# Mutating a nanobody against a transposase IS200-like domain

The target, a transposase IS200-like domain-containing protein from Lentisphaerota: MPDWPHSPVHRLSERGAYMVTSGTYHRELLLNSHRKLTFFQDCLFDISKEFGWNLQAWAVMGNHFHFIASSPENPGNLRTFISKLHTLTSKKFNEMDNSQGRRVWYQYYDSHITYPQSYFARLKYVHNNPAHHGIVPVSEEYDWCSAAWFKRTSDKSFAGTVESFKTDNLNVYDDF

The starting nanobody: EVQLVESGGGLVQAGGSLRLSCVASGITDGLDNVAWYRQPPGNERDWVATILFDRTGYADSVKGRFTVSRDNAKNTLYLQMNSLEPEDTATYYCWDGFLNIWGQGTLVTVSS

Backbone model:
């Protein structure tokens, strides 16, 4: 017996904000140059736009990335989006490293962000990720993270709200 | 061009109720990440409530007393404020979080 007594076509639990995490195979530090990090970030921008995902935050690290984005009406194209991102960046990185056929990416994880407090906490988490991993003393110094962009472009009140939330109870895979 | 206009502010006695409205013009995709903030006299803007797609969230200080809602057919965000306290006195602003656009605010004064 169906338990959907209201409109089944536009269920709000499907359209939404999502956090995506992906790491390199065996956590190898394969994004080990400014050129690779920039190429990945440019691909992320172009491909997310192509698939209708609006980026809210991102951090691209030497062996993994996180991003938060709002979905198109049906988020089912996320698999194709990430597959294209993995394929194009794998091909480029293997060409640069003369390592054709190397497996670059392992898999990805996605989380539907269902509550505003979780959204604020996850924005903070992503923006703090470069500092969390000890790459820079403050994340705004890292060119492949949205932290500097967020500080420059966000209203002070919203940024203060984001900073007020704790990140210690988030269910985010970050064993990198 | 998107604009947000708040209304419904005024003077109310403690324990009373008030309903704020925020009309959005120029929005074509609905009100998917929208919020109320408030700025007490001489203070920073504080987060009050958010609608993120189909979920709501509230600051601890207003939980149980305030209800945020929306009517996408009218492109309008609402804040129902019950059991008002003098500490709720502030200018209330609506905000679209994806567009980063603020309204001009509506003043709520709660007298003892």
């Amino acid at each position: 017996m169906p338990d959907w007594p209201h409109s089944p076509v536009h269920r709000l639990s499907e359209r939404g904000a999502y956090m995506v995490t992906s790491g390199t195979y065996h956590r190898e530090l394969l994004l080990n140059s400014h050129r690779k990090l920039t190429f990945f970030q440019d691909c992320l921008f172009d491909i997310s736009k192509e698939f209708g995902w609006n980026l809210q935050a991102w951090a691209v690290m030497g062996n993994h990335f996180h991003f938060i984005a709002s979905s198109p009406e049906n988020p089912g194209n996320l698999r194709t989006f990430i597959s294209k991102l993995h394929t194009l960046t794998s091909k480029k990185f293997n060409e640069m490293d003369n390592s054709q056929g190397r497996r670059v990416w392992y898999q990805y994880y996605d989380s539907h962000i269902t509550y505003p407090q979780s959204y604020f906490a996850r924005l903070k988490y992503v923006h703090n990720n470069p500092a969390h991993h000890g790459i820079v003393p403050v994340s705004e110094e890292y060119d492949w993270c949205s932290a500097a962009w967020f500080k420059r472009t966000s209203d002070k009140s919203f940024a203060g709200t984001v900073e007020s939330f704790k990140t210690d109870n988030l269910n985010v895979y970050d064993d990198f | 061009e998107v604009q947000l206009v708040e209304s419904g502010g005024g003077l109310v006695q403690a324990g009373g109720s008030l309903r704020l409205s925020c009309v959005a013009s120029g929005i074509t995709d609905g009100l998917d990440n929208v919020a109320w903030y408030r700025q007490p006299p001489g203070n920073e803007r504080d987060w009050v409530a958010t609608i993120l797609f189909d979920r709501t969230g509230y600051a601890d200080s207003v939980k149980g007393r305030f209800t945020v809602s929306r009517d996408n057919a009218k492109n309008t965000l609402y804040l129902q404020m019950n059991s008002l306290e003098p500490e709720d006195t502030a200018t209330y602003y609506c905000w679209d979080g994806f567009l980063n656009i603020w309204g001009q605010g509506t003043l709520v004064t709660v007298s003892s």

The site combines target helices bearing P116, Q117, Y119 and F120, and T153, S157, F158 and T161, with loops around R15, Y115 and D155 and strands that supply Q56 and S70. The nanobody meets it with all three CDRs and with framework residues Y37, W47 and W102. Numbering is sequential along each chain, not an antibody scheme.

Every structure and outcome here comes from a prediction, with no assay behind it. Each design mutates the best design so far and is compared with it.

## G57F and F98W

G57 in CDR2 grazes target P116 and Q117, while F98 in CDR3 rests on target Q56 and S70. Both become larger aromatics.

The design is far less likely to bind, by the model, and has no reliable pose. Crowding is plausible, but either mutation could be responsible.

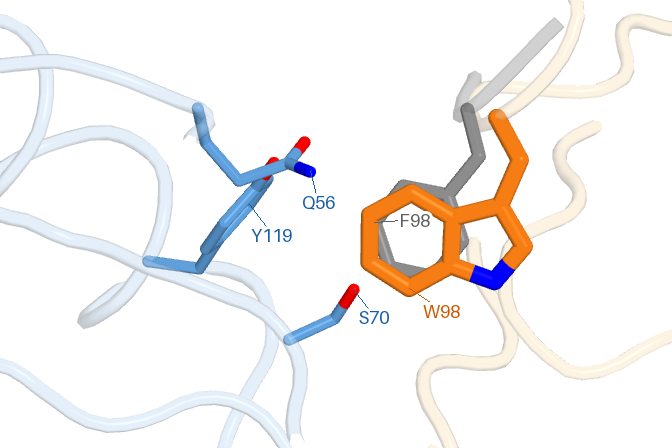
F98W overlaid on the earlier pose near target Q56, S70 and Y119, with the old side chain gray, the new one orange and the target blue. In every panel, a dashed line is a polar contact in that particular model; the discussion ignores those that don't recur across predictions.

## N33G and R55I

N33 in CDR1 only brushes target Y119. R55 in CDR2 lies against target T114 and Y115.

This pair underperforms badly in silico. G33 makes no stable contact, while I55 keeps arginine's partners and adds P116. Amid other changes, binder L52, F53 and F98 lose their packing on target P116, A17 and Q56, respectively. The missing charge or a looser CDR1 might be the cause.

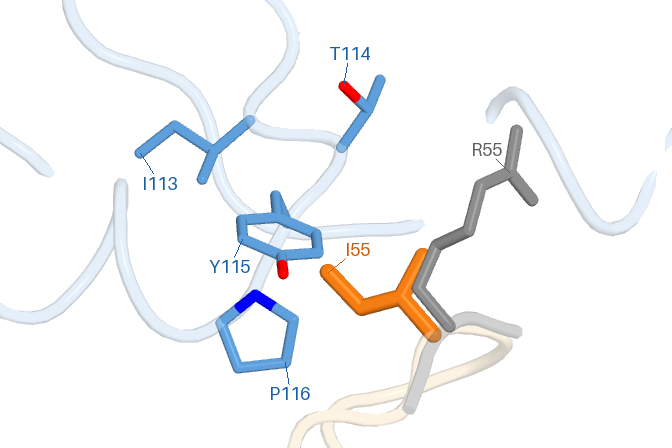
R55I beside target I113, T114, Y115 and P116.

## D29S and L99R

Neither D29 in CDR1 nor L99 in CDR3 has a lasting contact with the target. One gives up a negative charge and the other gains a positive one.

The pair is expected to enhance affinity, and both mutations carry forward. S29 and R99 also stay clear of the target, so contacts do not explain the gain.

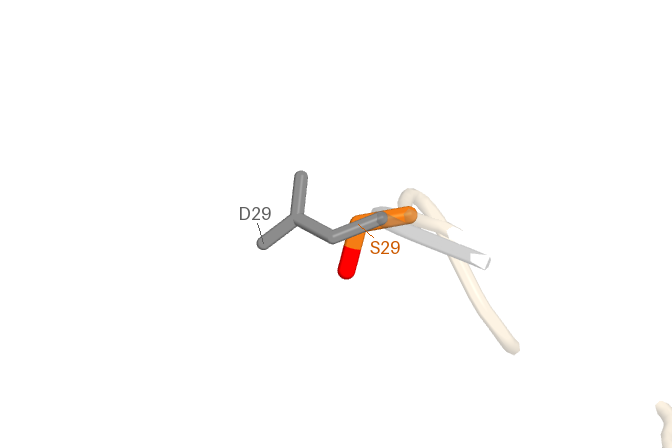
D29S, with no target residue close enough to draw.

## T56P

T56 in CDR2 lightly touches target Y115, P116 and Q117.

Proline is superior by the score and joins the best design so far. It only skims P116, and framework R45 stops packing on target S157. Since proline restricts the backbone, it may help by holding CDR2 in a suitable shape.

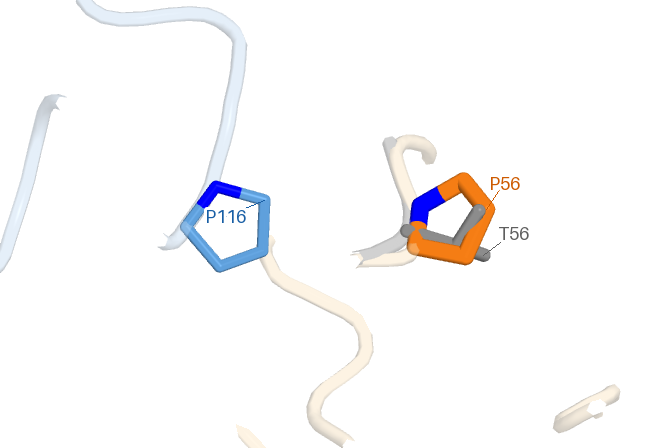
T56P next to target P116.

## D32G and P56T

D32 in CDR1 forms a salt bridge with target R15. P56, just touching target P116, returns to threonine.

The design is expected to reduce affinity sharply. G32 has no steady partner, and T56 grazes Y115 and P116. Framework Y37 and W102 lose their hydrogen bonds to target T161 and D155, though R45 gains a salt bridge to D155. Undoing the proline probably costs something, and losing the bridge to R15 may add to it.

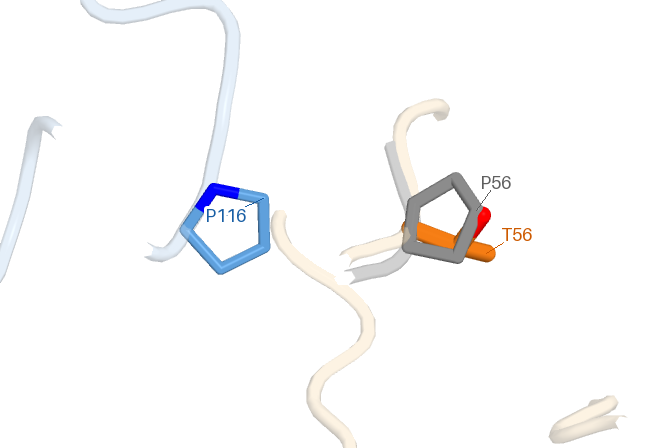
P56T next to target P116.

## D54G and Y58T

Both positions are in CDR2. D54 has no regular target contact, and Y58 only brushes target Q117.

The design outperforms the best so far in silico, so both mutations stay. G54 remains out of contact, but the backbone of T58 hydrogen-bonds to Q117. Binder R55 also trades its packing on target Y115 for a salt bridge with E14. These polar contacts may explain the gain, though neither mutation is tested alone.

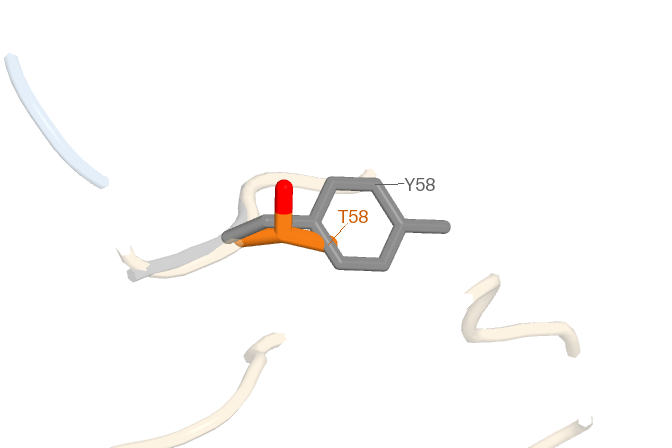
Y58T, with no target residue near enough to show.

## G57R and T58N

G57 sits at the edge of target P116 and Q117, and T58 makes the backbone hydrogen bond to Q117.

By the model, binding becomes much less likely, and no dependable pose emerges. Asparagine could in principle keep a backbone bond, which casts more suspicion on the long arginine replacing glycine.

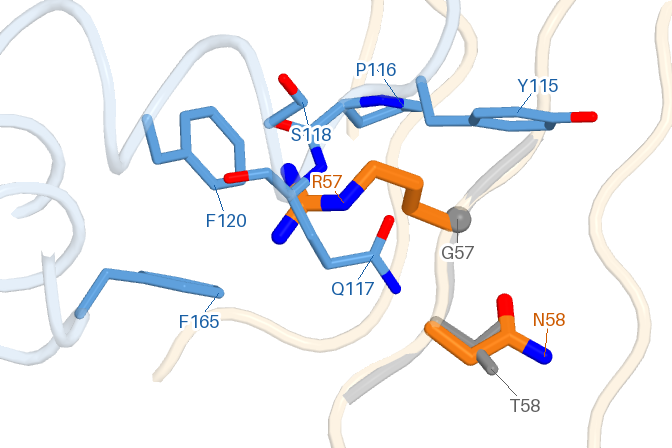
G57R and T58N overlaid on the earlier pose, with target Y115, P116, Q117, S118, F120 and F165.

## P56W and F98Y

P56 skims target P116, and F98 packs against target Q56 and S70.

The result is far inferior by the score. W56 only grazes Y115 and P116, while Y98 loses both of phenylalanine's partners and just reaches target N54. The added hydroxyl may displace the ring, or CDR2 may miss proline's rigidity.

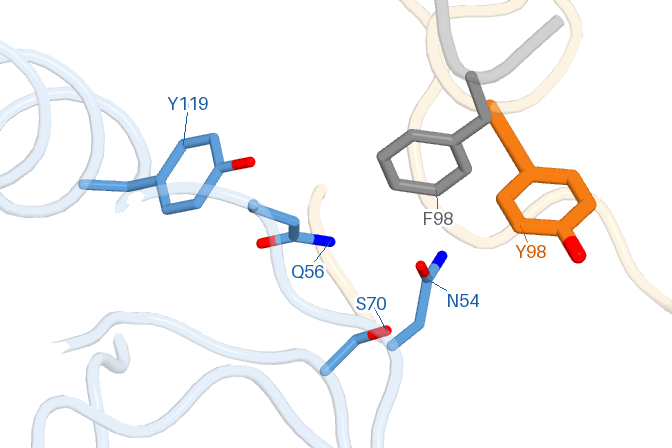
F98Y among target N54, Q56, S70 and Y119.

## D32I

Isoleucine, branched and nonpolar, replaces the aspartate paired with target R15.

This mutation alone is expected to reduce affinity greatly. I32 finds no stable contact and the pose shifts. Binder F53 leaves target R15 and S70 for Y119, and F98 loses Q56. The salt bridge seems to help position the neighboring loops.

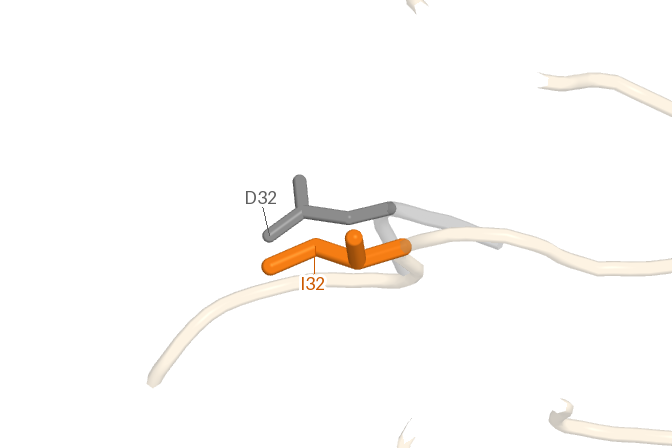
D32I with the earlier binder laid onto the new pose and no target residue in drawing range.

## T50S and G57M

In CDR2, T50 packs on target P116, and G57 lightly touches P116 and Q117. The first loses a methyl group while the second gains a long side chain.

In silico the pair underperforms by a wide margin, with no trustworthy pose. Weaker packing at 50 or crowding at 57 could each account for it.

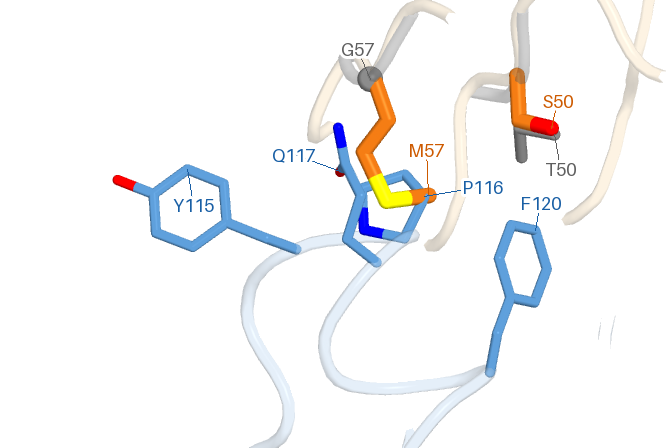
T50S and G57M overlaid on the earlier pose, near target Y115, P116, Q117 and F120.

## R55Y and G57L

R55 bridges to target E14 and packs on T114. G57 borders target P116 and Q117.

The model makes this design far less likely to bind. It adopts a different pose, with Y55 on P116 and L57 on F120. These hydrophobic contacts apparently cannot make up for the original arrangement and its salt bridge.

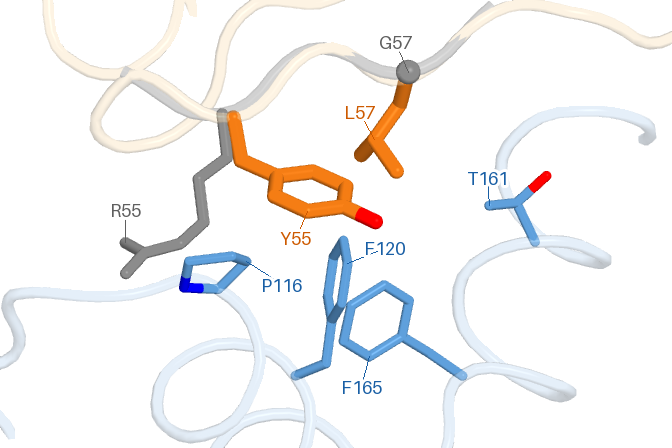
R55Y and G57L with the earlier binder laid onto the new pose, near target P116, F120, T161 and F165.

## D32H

The aspartate that pairs with target R15 becomes histidine, which is polar and usually neutral.

The design is inferior by the score, though less severely than with isoleucine. H32 hydrogen-bonds to target E14 in place of the bridge to R15, which probably offers partial compensation.

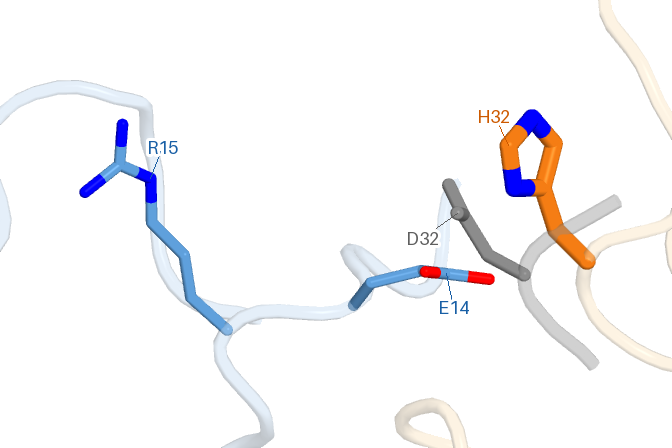
D32H beside target E14 and R15.

## R55F

Phenylalanine replaces the arginine that pairs with target E14 and lies on T114.

A large reduction in affinity is expected, and the binder cannot be placed with confidence. This isolates position 55 and suggests that arginine's charge and flexible reach suit the spot better than a nonpolar ring.

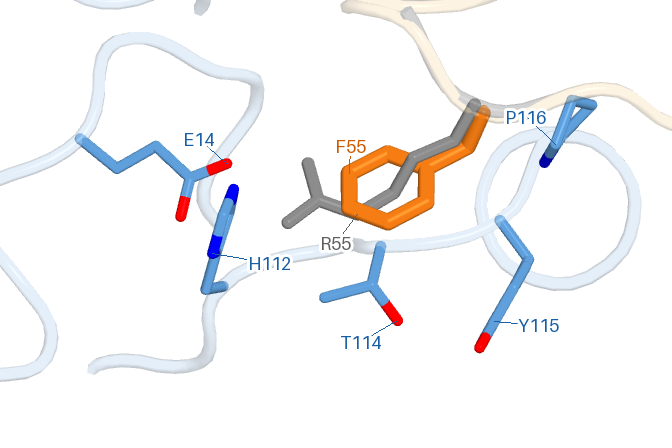
R55F overlaid on the earlier pose, with target E14, H112, T114, Y115 and P116.

## L52P and G57A

L52 in CDR2 covers target P116 and Y119. G57, at the rim of P116 and Q117, gains only a methyl group.

The pair underperforms heavily in silico and yields no convincing pose. Proline may distort CDR2 as it removes leucine's packing, so this does not establish that alanine alone is too large.

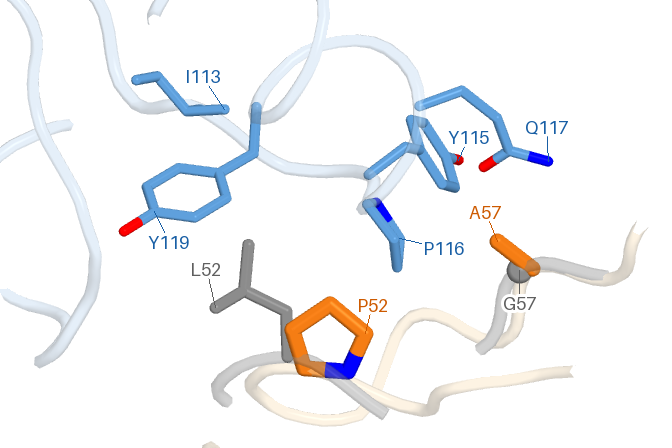
L52P and G57A overlaid on the earlier pose, near target I113, Y115, P116, Q117 and Y119.

## D32W

Tryptophan takes the place of D32, the salt bridge partner of target R15.

Binding is much less likely, by the model. The pose moves and W32 makes no consistent contact. As with isoleucine, a hydrophobic side chain seems a poor match for this charged patch.

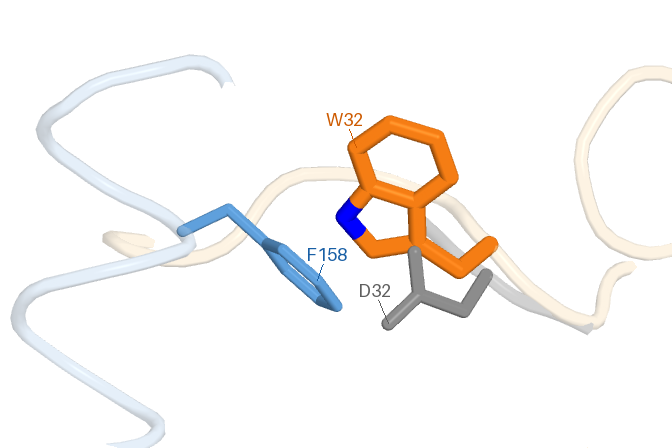
D32W with the earlier binder laid onto the new pose, near target F158.

## D32E and L52I

Both mutations are conservative. D32 pairs with target R15, and L52 packs on target P116 and Y119.

The design is markedly inferior by the score. Yet E32 keeps the salt bridge and also packs on R15, and I52 retains both partners. Binder T50 gains target F120, while F98 loses S70. These small changes hardly explain the drop, though side-chain length at 32 or branching at 52 may matter.

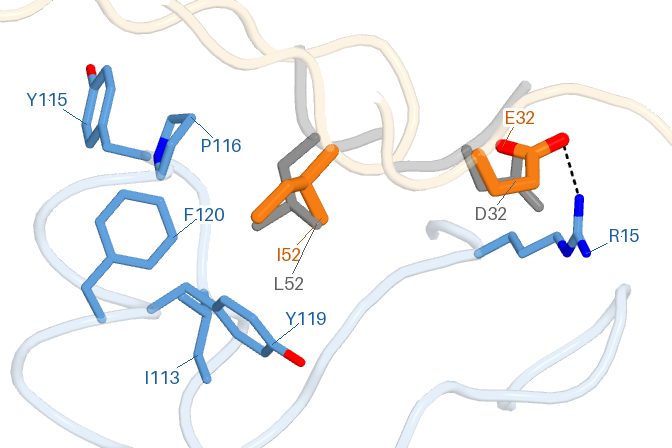
D32E and L52I with target R15, I113, Y115, P116, Y119 and F120.

## T50P

T50, which rests against target P116, becomes proline.

The mutation is expected to reduce affinity steeply, and no credible pose results. Proline lacks a backbone NH and may disrupt the strand leading into the CDR2 loop.

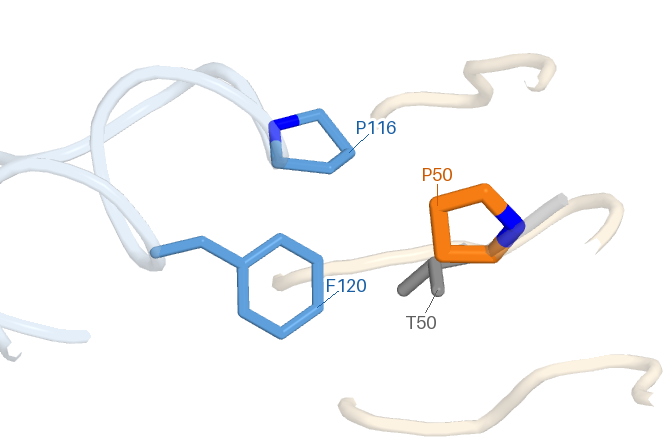
T50P near target P116 and F120.

## What this target wants

The best design overall carries D29S, D54G, T56P, Y58T and L99R. It is far superior to the start by the score, and its predicted interface is confident.

Its sequence: EVQLVESGGGLVQAGGSLRLSCVASGITSGLDNVAWYRQPPGNERDWVATILFGRPGTADSVKGRFTVSRDNAKNTLYLQMNSLEPEDTATYYCWDGFRNIWGQGTLVTVSS

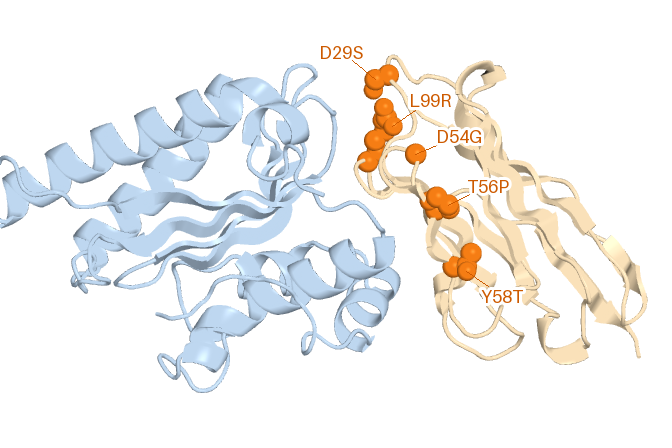
The final complex, with the target pale blue, the binder pale orange and side chains that differ from the start as orange spheres.

The predictions favor two salt bridges to one target loop: binder D32 with R15, and binder R55 with E14. Hydrophobic replacements fare very poorly at both positions, and even glutamate at 32 loses ground when paired with L52I.

Between the charged loop and the helices, the favored design uses nonpolar packing. Binder T50 and L52 meet target P116, F53 covers target R15, G16, A17 and S70, and F98 rests on target Q56 and S70. The backbone of T58 bonds to target Q117. The unmutated W47 lies on target Q117, F120, T161 and F165, while Y37, W95 and W102 engage the stretch from target D155 to T161.

The predictions also favor proline at 56 but not at 50, and glycine at 57. Every design replacing that glycine scores far worse, although each has a second mutation. The same caveat applies to avoiding larger rings at 98 and proline at 52. The gains all come from positions with little or no initial target contact, so the modelled preference is to preserve the main contacts and adjust the residues around them.